The target is a DUF6471 domain-containing protein from Thiomonas.

Target sequence: MLRNERNPGSADGRQAIDWEREARRIIKSLMVRHDCSAKRLSLLLELQGIEIESRALSNRINRGTFSFAFFLQIARCLNVDKVDVRAISRQ

Starting nanobody binder, numbered sequentially: QVQLVESGGGLVQAGGSLRLSCAASGSIFQDYPMGWYRQAPGKQRELVAAILDPQTPGYADSVKGRFTLSRDNAKNTVYLQMNSLKPEDTAVYYCNVLHGSRYWGQGTQVTVSS

In silico complex, binder last:
């Protein structure tokens, strides 16, 4: 495992954040909390008119580069009203 | 192999009701989610109702509150009760197994006249 760089002296004084990993983790935690597999989530998305195969869905989630619109579609499927983004940027 | 037989379609006036049936042959019925798709002329096939694991039904917004999905595991049959039908519900309706299978039956035509 690479010793992960930590950037204690970044130009604006904040830590380097892997934003794509954080995005992936938020969706993954919602899926776990709602006991929702990628297969089940792809069916819920399809009921909303969004056709995506479960492997492709997993890949898009894992990349963490999905649009905010796509996130909202997932949150609707899972009946999520709030997402706590806590101090991600202040870690 | 799973064979699926749809029935119960027909011609009905707007505001009317129909009940579709999907009988499955084979031994894998209870292990897979099942659902109803529809395809109107010139449109893509869309999923309108599905029994999700563990048998919680889900519905497309366009049919929620009007369509009710139920399942009789003893008969290997899924039912779609369609109430308050609208002309935009006119389509060929297909039931299907939602787990990696592409077995499409012949469908059953539902026509809703004004």
């Amino acid at each position: 495992m690479l010793r992960n760089e930590r950037n204690p002296g970044s130009a604006d004084g904040r830590q380097a954040i892997d934003w794509e990993r954080e995005a992936r983790r938020i969706i993954k935690s919602l899926m776990v909390r709602h006991d929702c597999s990628a297969k089940r989530l792809s069916l819920l998305l399809e009921l909303q008119g969004i056709e995506i195969e479960s492997r492709a869905l997993s890949n898009r989630i894992n990349r963490g580069t999905f649009s905010f619109a796509f996130f909202l579609q997932i949150a609707r499927c899972l009946n999520v009203d709030k997402v706590d983004v806590r101090a991600i940027s202040r870690q | 192999q799973v064979q699926l037989v749809e029935s119960g379609g027909g011609l009905v006036q707007a505001g009317g009701s129909l009940r579709l049936s999907c009988a499955a042959s084979g031994s894998i019925f209870q292990d897979y989610p099942m659902g109803w798709y529809r395809q109107a002329p010139g449109k893509q096939r869309e999923l309108v109702a599905a029994i999700l694991d563990p048998q919680t039904p889900g519905y497309a917004d366009s049919v929620k509150g009007r369509f009710t999905l139920s399942r009789d595991n003893a008969k290997n049959t899924v039912y779609l009760q369609m109430n308050s039908l609208k002309p935009e519900d006119t389509a060929v309706y297909y039931c299907n197994v939602l787990h990696g299978s592409r077995y499409w039956g012949q469908g059953t035509q539902v026509t809703v006249s004004s």

All structures and binding outcomes here are computed predictions, with nothing measured experimentally.

## Round 1: positions 54 and 58

The binder's CDR2 loop receives Pro54 to Lys and Gly58 to Asn. Pro54 only grazes target Arg40, as Gly58 does target Leu47. For the complex, these edits are predicted to be strongly affinity-reducing. The variant has no reliable pose, so contacts cannot explain the loss. The starting design remains the parent sequence, the best so far and the base for further edits.

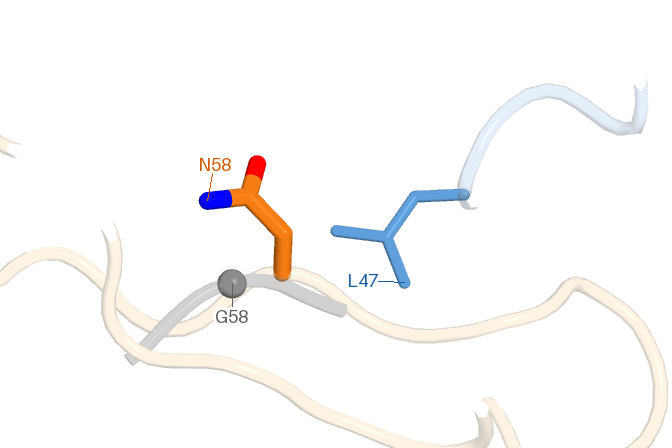
Gly58 to Asn near target Leu47, with the old residue gray, the new one orange and the target blue. Throughout, dashed lines are the polar contacts of just the one model drawn; the discussion ignores those that don't recur across predictions.

## Round 2: positions 50, 52 and 59

The binder edits are Ala50 to Val, Leu52 to Asp and Tyr59 to Glu. Leu52 rests against target Arg40, Leu43 and Leu44, while the other two brush target Leu47. The predicted binding verdict is unfavorable. No dependable pose emerges, but a carboxylate plausibly suits the target's leucines poorly.

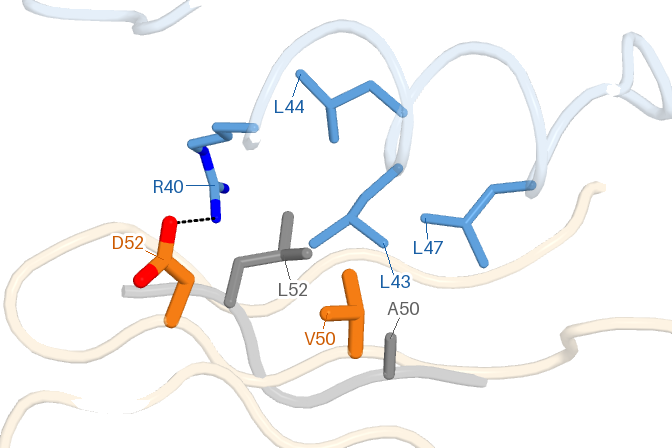
Leu52 to Asp and Ala50 to Val, with target Arg40, Leu43, Leu44 and Leu47.

## Round 3: positions 56 and 58

Thr56 to Ser and Gly58 to Asn alter binder residues lightly touching target Arg40 and Leu47, respectively. With both in place, the binder is expected to bind far more loosely. Its placement is uncertain, though Asn58, shared with round 1, is a suspect.

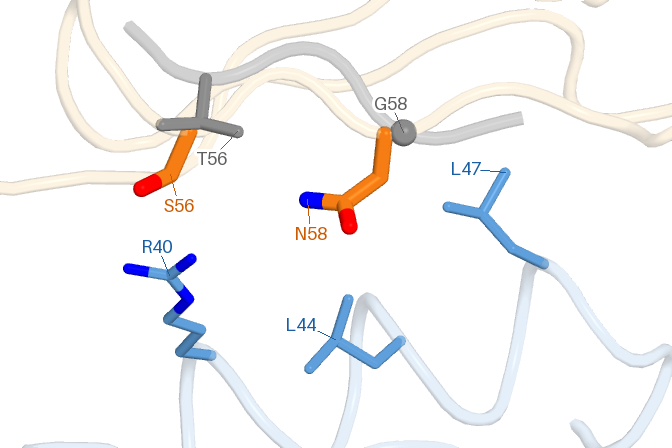
Gly58 to Asn and Thr56 to Ser, with target Arg40, Leu44 and Leu47.

## Round 4: positions 52, 58 and 98

The binder takes Leu52 to Ser, Gly58 to Ala and, in CDR3, Leu98 to Ser. Both leucines lean on target Leu43, and Gly58 skims target Leu47. Relative to the parent sequence, predicted affinity decreases. The pose is unresolved, but losing two hydrophobic side chains may be responsible.

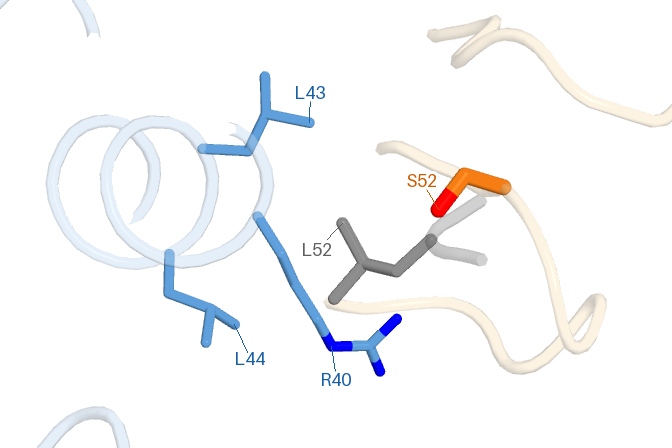
Leu52 to Ser laid onto the parent's pose, with target Arg40, Leu43 and Leu44.

## Round 5: positions 58 and 99

Two edits are made to the binder: Gly58 to Trp, beside target Leu47, and His99 to Tyr, where histidine lies against target Lys39. The computed outcome for binding is a decline. Without a trustworthy pose, crowding by the larger rings is only a guess.

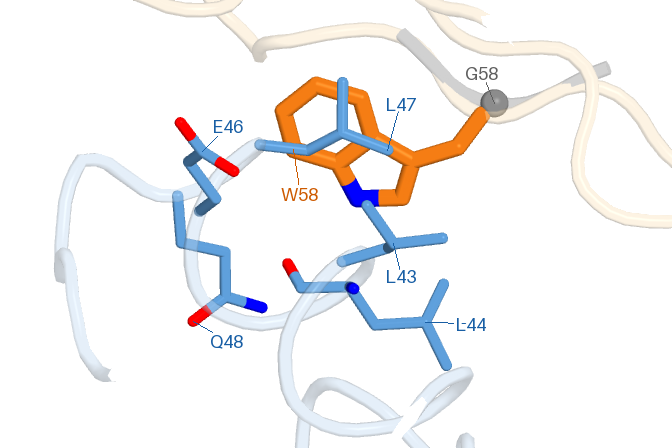
Gly58 to Trp laid onto the parent's pose, with target Leu43, Leu44, Glu46 and Leu47.

## Round 6: positions 33, 54 and 58

Pro33 to Glu in CDR1 joins Pro54 to Lys and Gly58 to Met. The old binder residues scarcely reach target Leu43, Arg40 and Leu47, respectively. In the modelled complex, the combination is strongly affinity-enhancing, and all three edits enter the parent sequence.

Binder Met58 now nestles against target Arg40, Leu43, Leu44 and Leu47, and Glu33 against target Leu43, while Lys54 makes no lasting contact. Target Arg40 trades its hydrogen bond with binder Asp53 for bonds with Gln55 and Thr56. Binder Leu52 leaves the target's leucines and picks up Lys39. Flexible, nonpolar methionine probably suits this leucine-rich helical surface, although its share of the gain is not isolated.

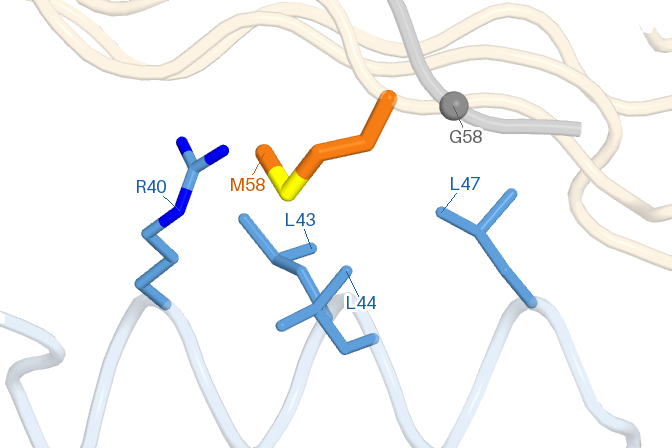
Gly58 to Met, with target Arg40, Leu43, Leu44 and Leu47.

## Round 7: positions 33, 55 and 58

Glu33 to Asp, Gln55 to Asp and Met58 to Gly replace the binder's partners for target Leu43, Arg40 and the leucine patch, respectively. The verdict on predicted binding is unfavorable. The pose shifts, and binder Asp33 and Asp53 form salt bridges with target Lys39 and Arg40. These apparently cannot repay the loss of methionine packing, the Gln55 hydrogen bond and binder Tyr37's hold on target Glu46.

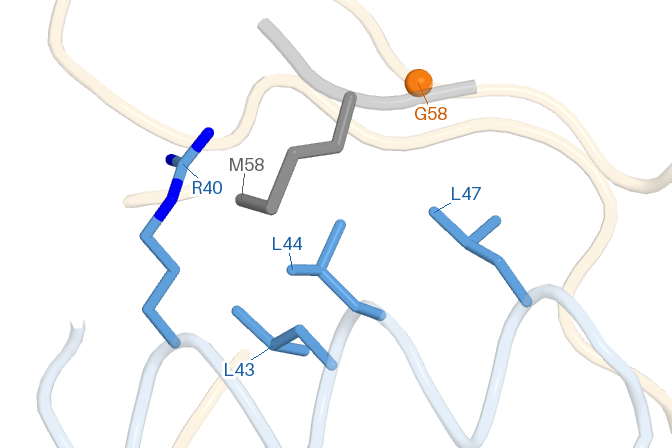
Met58 to Gly, with target Arg40, Leu43, Leu44 and Leu47.

## Round 8: positions 33 and 56

The binder receives Glu33 to Asp and Thr56 to Ser. Glu33 lies against target Leu43, and Thr56 has a backbone hydrogen bond to target Arg40. So edited, the binder is predicted to bind more loosely. Asp33 forms a salt bridge with target Lys39, but binder Tyr37 releases target Glu46, as in round 7. The shorter acid may favor a poorer seating.

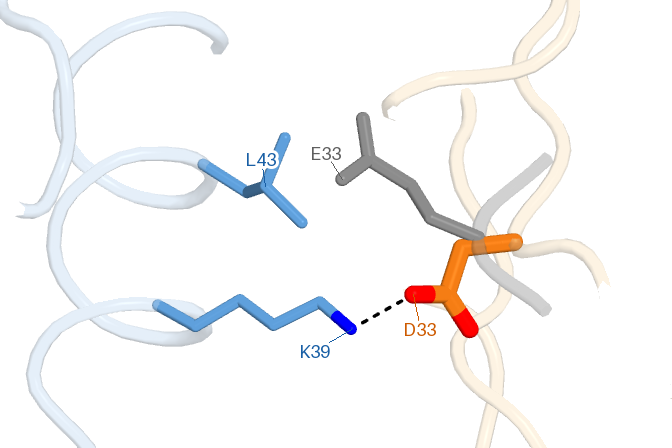
Glu33 to Asp, with target Lys39 and Leu43.

## Round 9: positions 33, 55 and 58

Glu33 to Leu, Gln55 to Asp and Met58 to Ser change binder residues touching target Leu43, Arg40 and the leucine patch. Against the parent sequence, computed affinity decreases sharply. No clear pose results; serine is probably too small and polar to replace methionine.

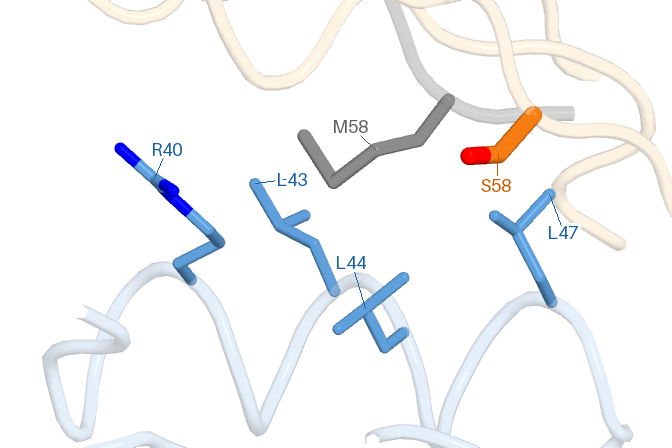
Met58 to Ser, with target Arg40, Leu43, Leu44 and Leu47.

## Round 10: positions 52, 58 and 59

The binder takes Leu52 to Asp, Met58 to Asp and Tyr59 to Val. Leu52 and Met58 together cover target Lys39, Arg40 and the leucines, whose edge Tyr59 grazes. The predicted outcome for binding is a steep decline. The pose is uncertain, but burying two carboxylates here would likely be costly.

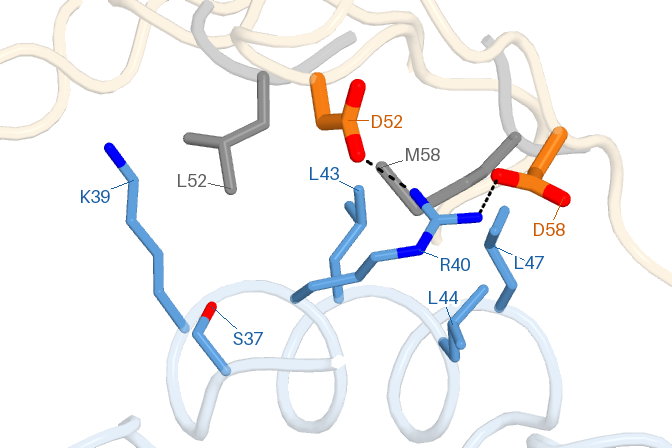
Met58 to Asp and Leu52 to Asp, with target Lys39, Arg40, Leu43, Leu44 and Leu47.

## Round 11: positions 52, 59 and 98

The binder edits are Leu52 to Asn, Tyr59 to Gly and Leu98 to Trp. Leu52 presses on target Lys39 and Arg40, while Tyr59 and Leu98 just reach target Leu47 and Lys39. The set is modelled as strongly affinity-reducing. With no settled pose, the cause stays open.

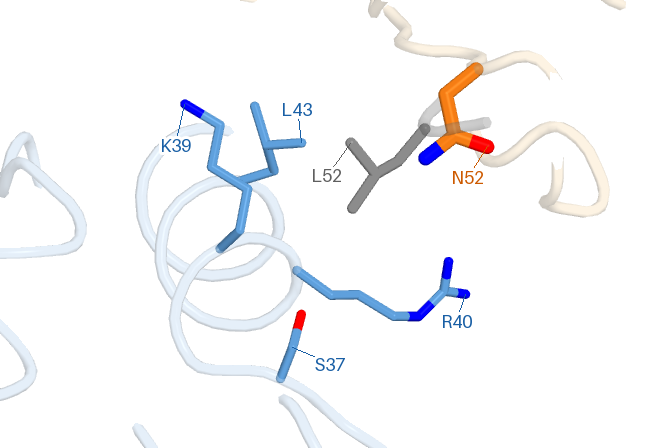
Leu52 to Asn laid onto the parent's pose, with target Ser37, Lys39, Arg40 and Leu43.

## Round 12: positions 55 and 58

Gln55 to Asp and Met58 to Glu replace a binder hydrogen-bond partner of target Arg40 and the side chain covering the target's leucines. The computed binding verdict is very unfavorable. Glu58 packs only against target Leu44, Asp55 has no stable partner, and binder Thr56 loses its bond to Arg40. Glutamate approximates methionine in length, which suggests that nonpolar character matters as well as reach.

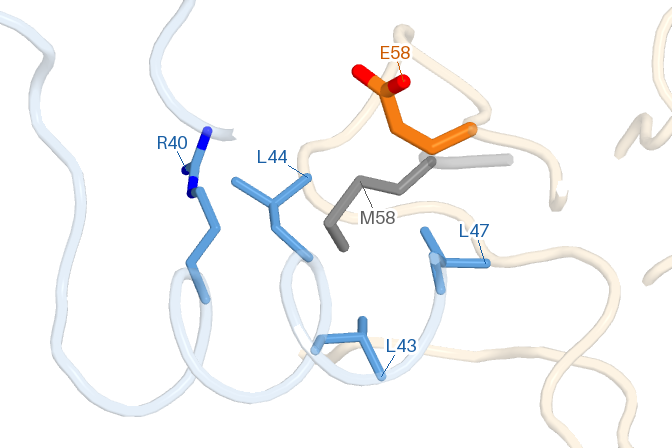
Met58 to Glu, with target Arg40, Leu43, Leu44 and Leu47.

## Round 13: positions 33 and 59

Glu33 to Arg and Tyr59 to Gly alter binder residues resting on target Leu43 and brushing target Leu47, respectively. With these edits, the binder is expected to bind more loosely. Binder Arg33 and Arg102 both form salt bridges with target Glu46, but Thr56 loses its bond to target Arg40 and Met58 its packing against target Leu47. The losses may outweigh the new charge pairs.

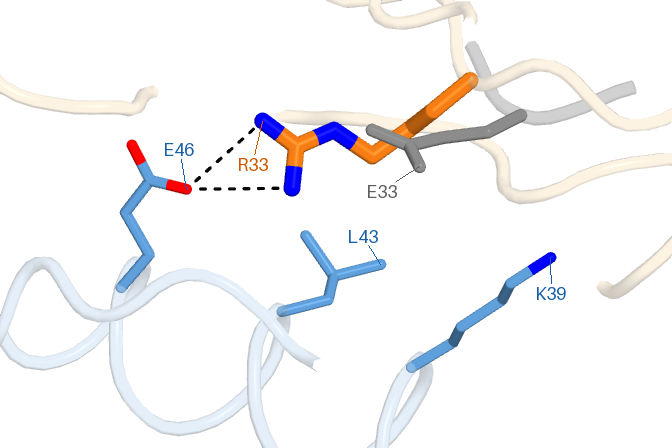
Glu33 to Arg, with target Lys39, Leu43 and Glu46.

## Round 14: positions 33, 52 and 102

The binder receives Glu33 to Tyr, Leu52 to Asp and Arg102 to Glu. Glu33 touches target Leu43, Leu52 touches target Lys39 and Arg40, and Arg102 has no persistent contact. Compared with the parent sequence, predicted affinity decreases. Tyr33 covers target Lys39 and Leu43, and Asp52 pairs with Arg40. However, binder Tyr37 and Gln55 lose their hydrogen bonds to the target, possibly the greater cost.

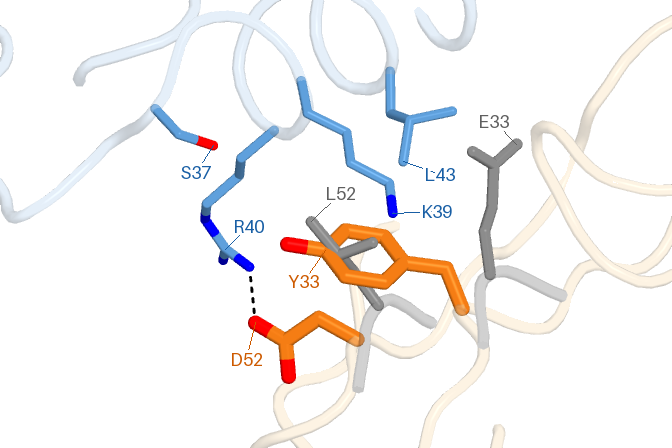
Glu33 to Tyr and Leu52 to Asp, with target Ser37, Lys39, Arg40 and Leu43.

## Round 15: positions 30 and 56

Two edits are made to the binder: Gln30 to Ser and Thr56 to Ser. Gln30 has no regular target partner, while Thr56 makes a backbone hydrogen bond to target Arg40. The predicted outcome for binding is an improvement, and both edits join the parent sequence.

Ser56 keeps the backbone bond and adds a further hydrogen bond to Arg40. Binder Leu52 regains target Leu43, while Met58 slips off target Leu47. Firmer anchoring of Arg40 may help, but Ser56 also appears in the losing variants of rounds 3 and 8, and Ser30 could contribute despite lacking a stable contact.

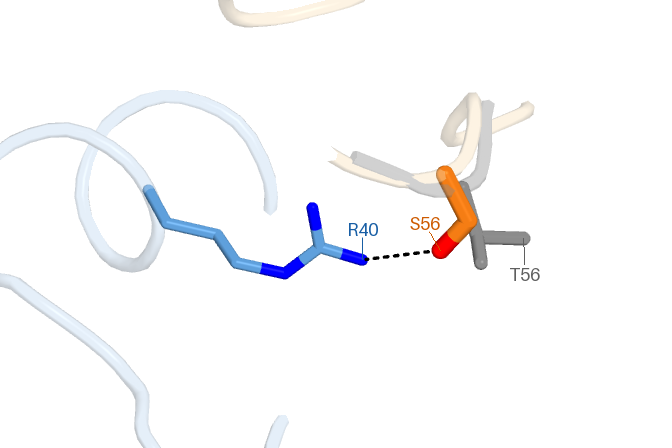
Thr56 to Ser, with target Arg40.

## Round 16: positions 50, 52 and 55

The binder takes Ala50 to Asp, Leu52 to Gly and Gln55 to Glu. Ala50 sits against target Leu43, Leu52 spans target Lys39, Arg40 and Leu43, and Gln55 hydrogen-bonds to Arg40. For the complex, the edits are computed to be strongly affinity-reducing. No credible pose remains, perhaps because they strip away packing and put a charge beside Leu43.

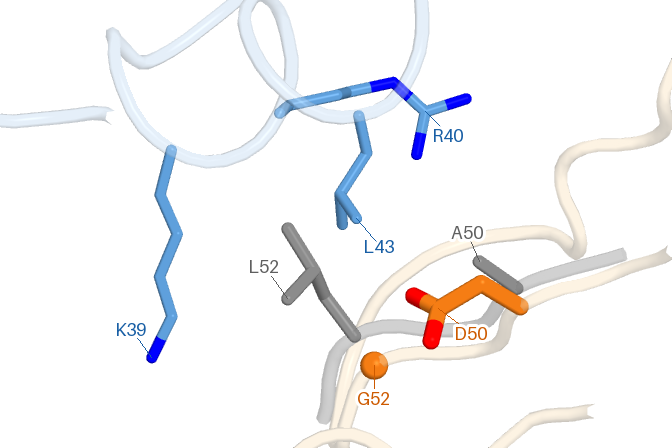
Leu52 to Gly and Ala50 to Asp laid onto the parent's pose, with target Lys39, Arg40 and Leu43.

## Round 17: positions 56 and 59

The binder edits are Ser56 to Val and Tyr59 to Trp. Ser56 hydrogen-bonds to target Arg40, and Tyr59 skims target Leu47. The predicted binding verdict is unfavorable. Val56 retains only the backbone bond and Trp59 stays marginal, so the missing serine hydroxyl is a plausible cause.

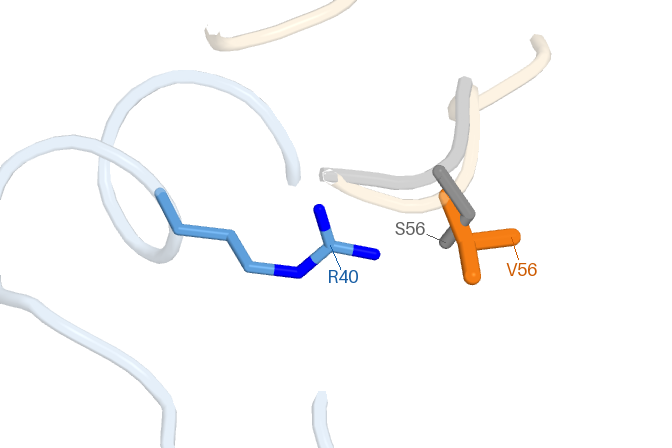
Ser56 to Val, with target Arg40.

## What the predictions favor

The best design comes from round 15 and carries Gln30 to Ser, Pro33 to Glu, Pro54 to Lys, Thr56 to Ser and Gly58 to Met. It is predicted to bind far better than the starting design, with moderate confidence in its interface.

Final sequence: QVQLVESGGGLVQAGGSLRLSCAASGSIFSDYEMGWYRQAPGKQRELVAAILDKQSPMYADSVKGRFTLSRDNAKNTVYLQMNSLKPEDTAVYYCNVLHGSRYWGQGTQVTVSS

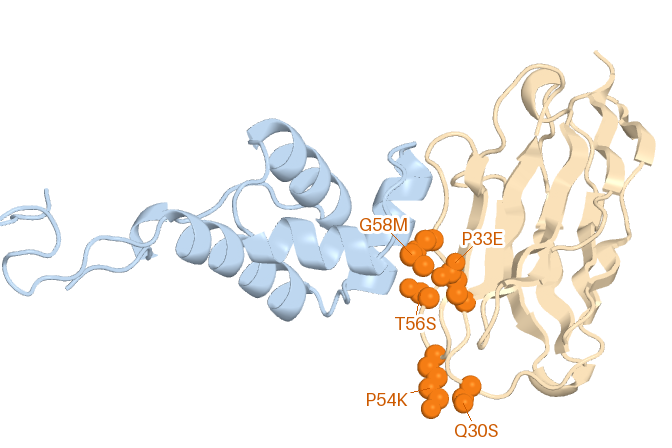
The final complex, with the target pale blue, the binder pale orange and side chains that differ from the start as orange spheres.

The predictions favor nonpolar cover for the target's helical surface from Lys39 to Leu47: a long, flexible methionine at binder position 58, leucine at 52 and a small alanine at 50. Beside these, they favor neutral hydrogen-bonding residues, Gln55 and Ser56, for target Arg40, and Glu33 lying against target Lys39 and Leu43. The binder's unedited framework completes the interface, with Tyr37 bonded to target Glu46, its own Leu47 against target Glu46 and Leu47, and Asp61 paired with target Arg76.

They disfavor variants with small, polar or very bulky residues at binder position 58, small or polar ones at 52, or acids at 50 and 55, and those that trade packing and hydrogen bonds for new salt bridges. Because every round combines edits, these preferences for individual positions remain inferences.